Side-chain choices for a minibinder against 3-dehydroquinate dehydratase

An exposed strand edge offers backbone hydrogen bonds, but a binder must also suit the aromatic, polar and charged side chains around it. That was the problem posed by this site on bacterial 3-dehydroquinate dehydratase. All structures and binding effects here were computed, not measured.

Target sequence: MATILLLSGPNLNLLGDRETAIYGTATLEECVEMARTQALSQGNELEHFQSNHEGDLVEAVHGARNRCIAIVINAGALTHSSFALADALAAYDGVKVELHLSNPSSREQWRQRSVIAPYVTGTVAGFGPAGYRLAVEAVLECTAKK

Starting 74-residue binder: GMKVFYVTVPAKTREEKRAVYAEVMKNTNGRGVSIYMMDDPPVKIQFDASINTEEAIRKIQEKFPGVEVRPDFR

Here is the predicted structure of the unmutated complex.
């Protein structure tokens, strides 16, 4: 039984409480439970960590090295601005899935650029809370390959 | 259903919050946990009771003052 790390960046602790027309009504806890259920269905554990601090997320990525088989990350606005997080992800060798609840291509111009995207295996975007389950499914597909 | 434990640790400083995180990781290796490390309110942790997490919760209660534990069934 291996561990998948799910990282949630700034303000995601408010999910389900704000901007529900964009992100839906599911709370972050409910999204995480969907991801955990998906991981457990195929014999994997889910670890989840949310912080509003860039350095905490950087250190969590460091802590996944040689311990977690994959990272799923919804970095919030840090997706568009955090080269420190991008560098941390670049140094992690496992499968990495970038997750967005909304489709960034249909939003403001500054949301359309991800500094993280060059360093991930793939992106799941635009599927709302279900994207959490889908991102874990993508991880399981990539890591099941022998 | 699945039983979940909600644990709140009233850590005041970032260093204290990081110490809570480290203790949780030491006792669980991240398995079955969800950690919310916020500036205000204090650190909140959700433990999946389907994995044996009760000893980890006890260790946290022993090390940190004011820990609140609340079971919830889903």

Binder residues 33 to 37 formed a strand paired with target H48 and Q50, while the binder's first helix lay against target E47, F49 and H53. Each mutant was compared with the reference, meaning the best design so far. All mutations were in the binder.

With R31K and V33E, the starting reference remained by far the better predicted binder. R31 had formed a salt bridge with target E45, and the V33 backbone had bonded to target R36 and H48. The mutant could not be placed reliably, so the cause stayed unclear.

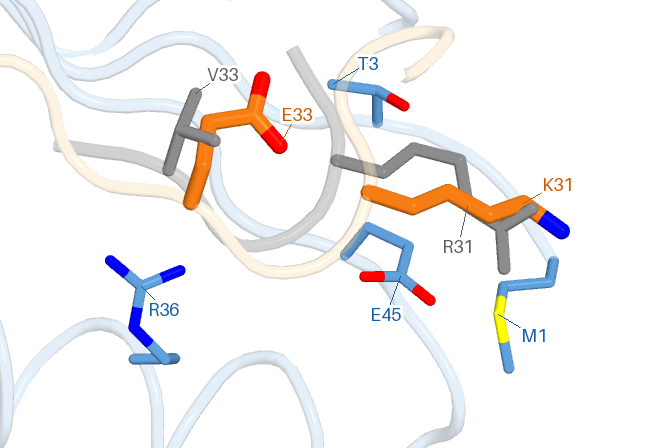
V33E and R31K near target M1, T3, R36 and E45, with old side chains gray, new ones orange and target residues blue. Throughout, dashed lines are the polar contacts of just the one model drawn; the description keeps to bonds found in a majority of the models.

The M2R and I35F mutant looked like a better binder in the model and became the reference. M2 had only grazed target E33, whereas arginine formed a salt bridge with it, despite lying against the positive target R36. F35 kept the strand pairing and the contact with target F49. This comparison alone could not divide the credit.

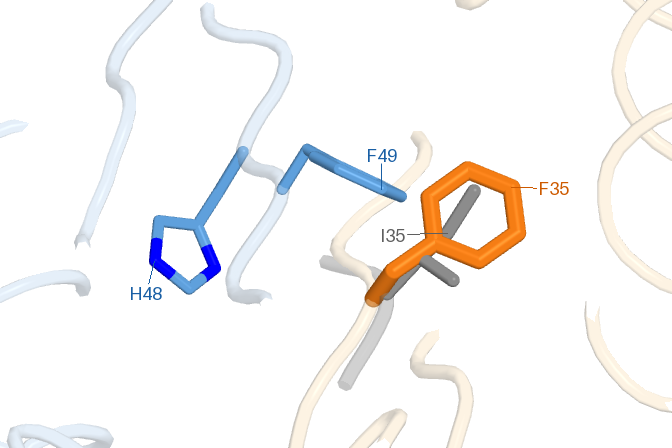
I35F beside target H48 and F49.

R14V was predicted to be a far weaker binder than the reference. From the first helix, R14 had rested on target H53 and paired with D56. Valine has neither the reach nor the charge for that, which probably explains why no dependable pose emerged.

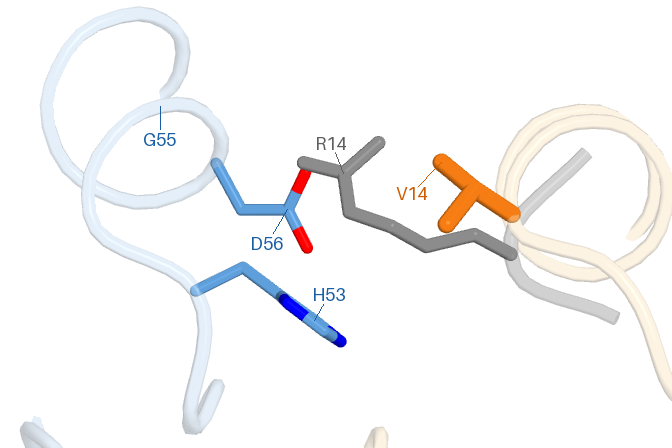
R14V near target H53, G55 and D56.

The predicted interface for S34E with I45V was far worse than the reference's. S34 had hydrogen-bonded to target R36. Glutamate instead pressed against target V32 and H48 near the acidic E33, suggesting repulsion. Binder position 45 made no lasting target contact either way.

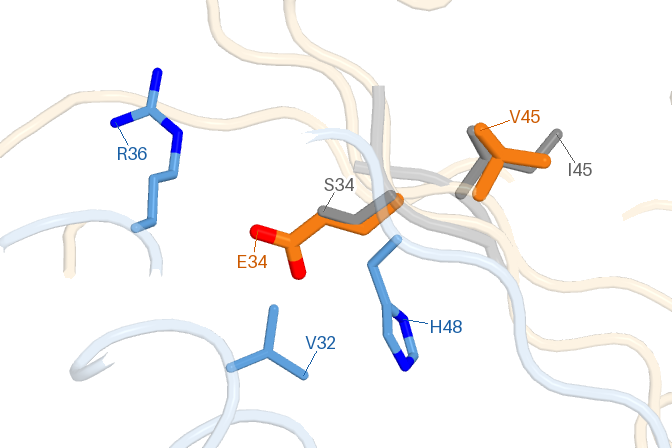
S34E and I45V with target V32, R36 and H48.

Making R2W and R74N left the reference the better predicted binder. The two arginines had formed salt bridges with target E33 and E29, respectively, and neither replacement held a steady contact. Losing positive charge opposite that acidic helix was a plausible cost.

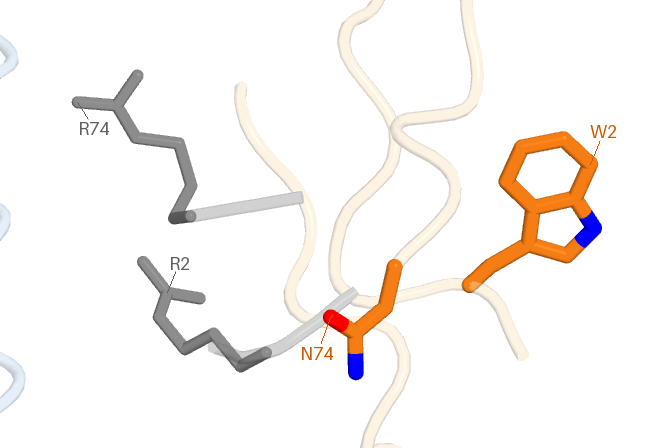
R2W and R74N, with the old binder laid onto the new pose and no target residue close enough to draw.

The Y21F and R74K mutant looked like a much worse binder in the model. F21 still lay against target F49, but K74 lost arginine's contacts with target E29 and E33, and binder K44 lost its salt bridge to E29 too. Those losses may have mattered, though the missing tyrosine hydroxyl was not tested separately.

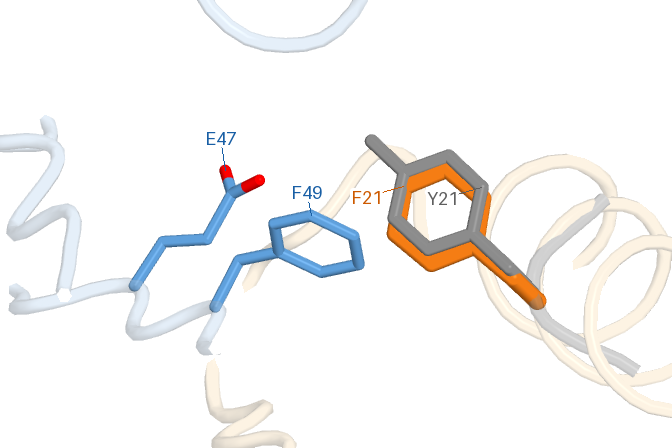
Y21F beside target E47 and F49.

F35I, a return to the starting residue, was a stronger predicted binder and became the reference. Both residues paired with target H48 and Q50 and touched F49, so the contacts did not explain the preference. Only M2R now differed from the start, which credited the earlier gain to that arginine.

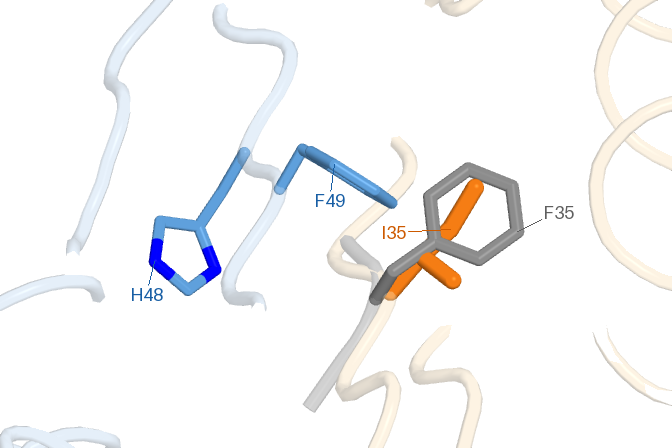
F35I beside target H48 and F49.

For M25Q with G30A, the computed interface was far poorer than the reference's. M25 had packed against target E47, which glutamine only brushed and A30 now contacted. The backbones of binder N29 and V33 lost their bonds to target R67 and R36, hinting that the loop leading into the pairing strand had shifted.

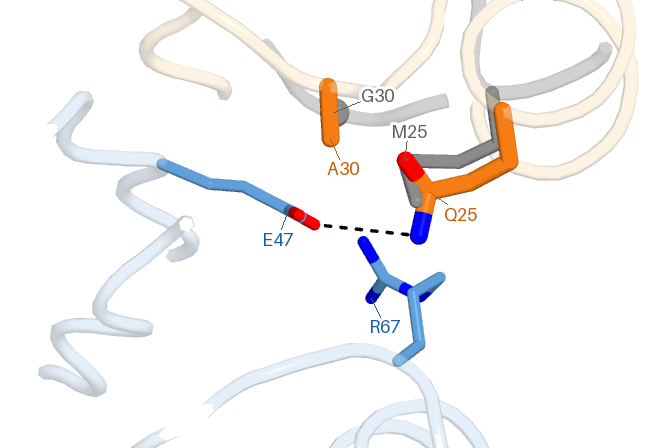
M25Q and G30A near target E47 and R67.

With R2L and M37Q in place, predicted binding fell far below the reference. L2 touched target E33 and R36 but could not form a salt bridge. Q37 kept methionine's contacts and added a hydrogen bond to target S51, which evidently did not offset the costs of the pair.

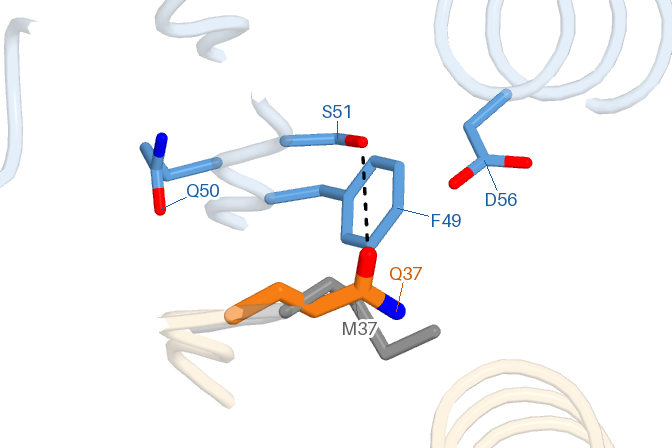
M37Q with target F49, Q50, S51 and D56.

The I35S and Y36R mutant looked far worse in the prediction and had no trustworthy pose. I35 had covered target F49, and Y36 had lain against target L28, E29 and H48. Making both more polar probably stripped packing from both faces of the pairing strand.

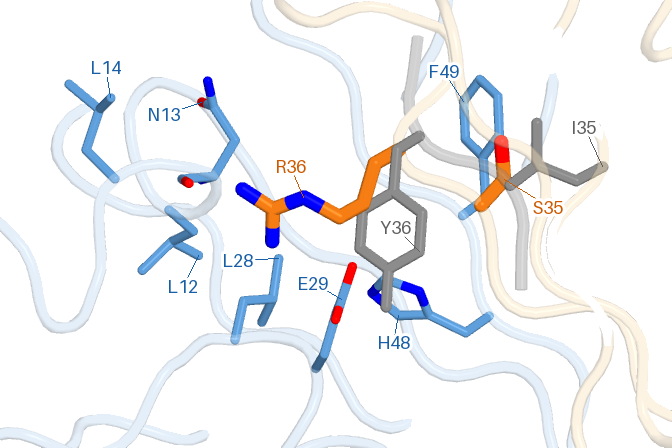
Y36R and I35S laid onto the earlier design's pose, near target residues including L28, E29, H48 and F49.

S34L with Q46R was a much weaker predicted binder than the reference. S34 had fitted against target R36 and H48, while Q46 had only skimmed target E33 and R36. Crowding was possible, but no reliable pose was available to show it.

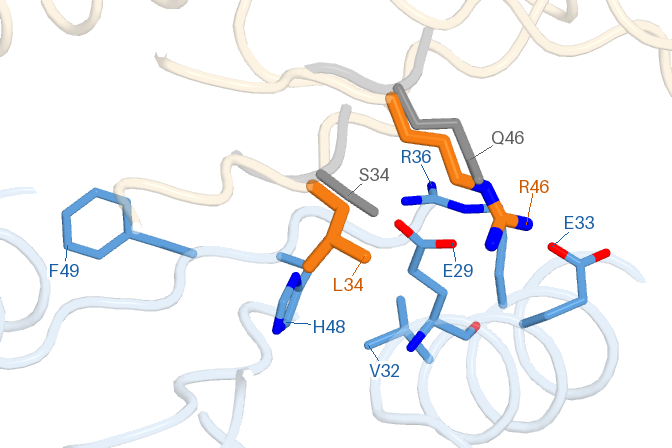
S34L and Q46R laid onto the earlier design's pose, near target residues including V32, E33, R36 and H48.

The modelled interface for V33N was worse than the reference's. Backbone pairing with target H48 survived, but the backbone bond to target R36 did not. Valine favors strand geometry, so it may have held this segment in better shape.

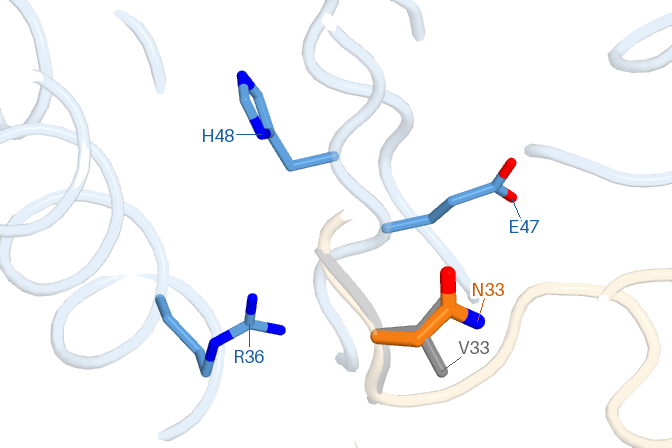
V33N near target R36, E47 and H48.

Introducing G32Y left the reference far ahead in predicted binding. The loop glycine had lightly touched target R36 and L46. Tyrosine reached target E45, but packing was lost between binder R2 and target R36, and between binder M25 and target E47. The turn may have needed glycine's small size or backbone freedom.

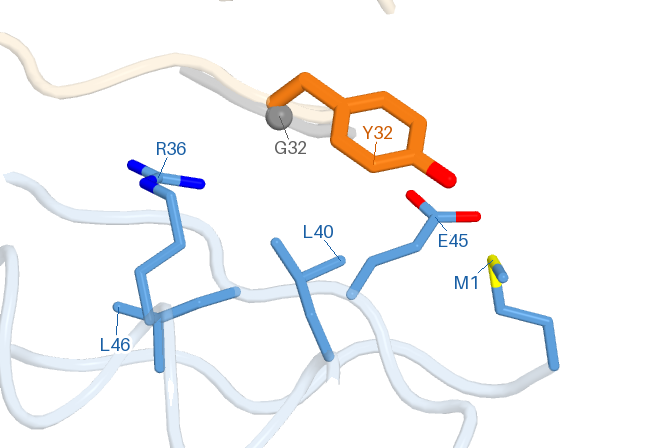
G32Y with target M1, R36, L40, E45 and L46.

The M38N and E62S mutant looked like a far better binder in the model, and both mutations entered the reference. M38 had scarcely reached target N13, whereas asparagine hydrogen-bonded to target Q50 and N52, including the N52 backbone. Binder Y36 gained packing against target Q50, and binder M37 traded packing on target S51 for a backbone hydrogen bond. Position 62, in the binder's second helix, had no steady target contact. A short amide suiting this polar patch was thus the likelier cause, although it was not tested alone.

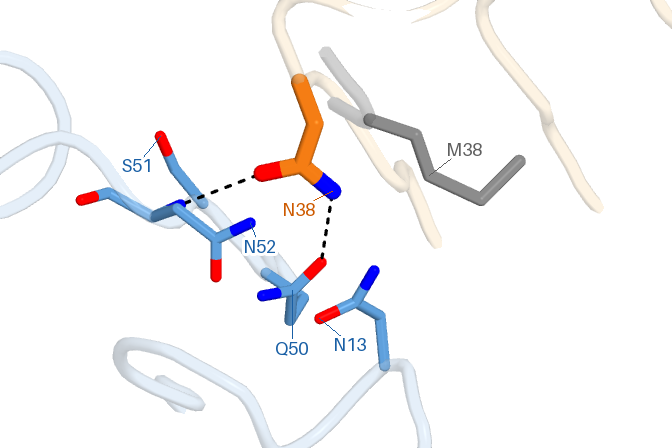
M38N beside target N13, Q50, S51 and N52.

D39L with D48W was predicted to bind far more weakly than the new reference. L39 still touched target H53 but lost the hydrogen bond, and W48 still touched target R36 but lost the salt bridge. Hydrophobic contact seemed a poor substitute, even with a new bond from binder Q46 to target E29.

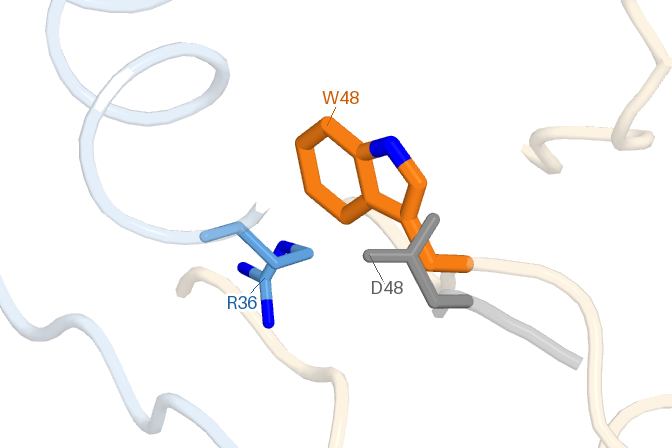
D48W beside target R36.

The computed interface for R2W with S34W was far worse than the reference's. W2 gave up the salt bridge to target E33. W34 spread across target V32, R36, E47 and H48 and bonded to the L46 backbone, while binder G32 lost its own pairing with target L46 and binder K44 its salt bridge to target E29. The added bulk may have displaced better interactions.

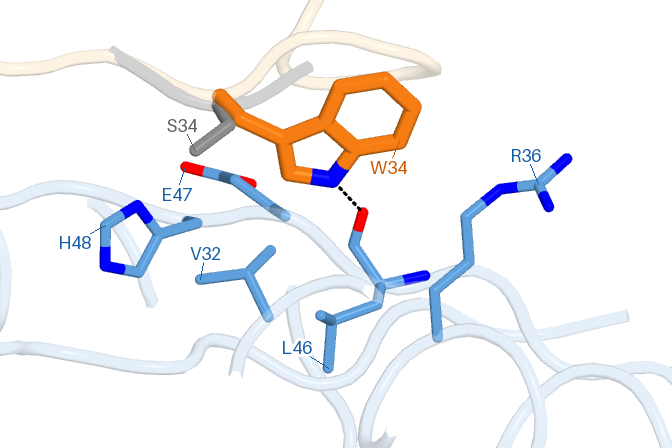
S34W with target V32, R36, L46, E47 and H48.

The best design overall carried M2R, M38N and E62S. It had a confidently modelled interface and was predicted to bind far better than the start.

Final sequence: GRKVFYVTVPAKTREEKRAVYAEVMKNTNGRGVSIYMNDDPPVKIQFDASINTEEAIRKIQSKFPGVEVRPDFR

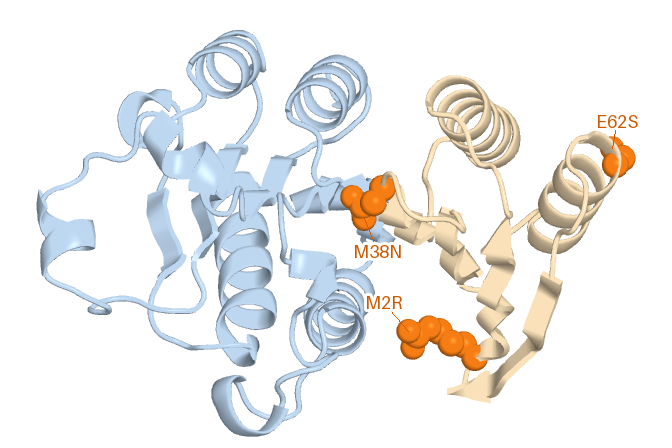
The whole final complex, with the target pale blue, the binder pale orange and side chains that differ from the start as orange spheres.

For this target, the predictions favored a binder whose residues 32 to 37 paired with the backbone of target L46, H48 and Q50. That segment did best with glycine at 32, valine at 33, a small serine at 34, isoleucine over phenylalanine at 35, and Y36 and M37 for packing. Binder Y21 and M25 covered target F49 and E47, while the short polar N38 and D39 hydrogen-bonded to target Q50, N52 and H53.

Around that core, the predictions favored complementary charges: binder R2, K44 and R74 facing target E29 and E33, binder R14 reaching target D56, and binder D48 meeting target R36. They disfavored bulk at binder positions 32 and 34, an acid at 34, and trading salt bridges for hydrophobic contact. The preferences at binder positions 2, 14, 32, 33 and 35 had support from single-residue comparisons, while the rest were inferred from paired mutations or contacts alone.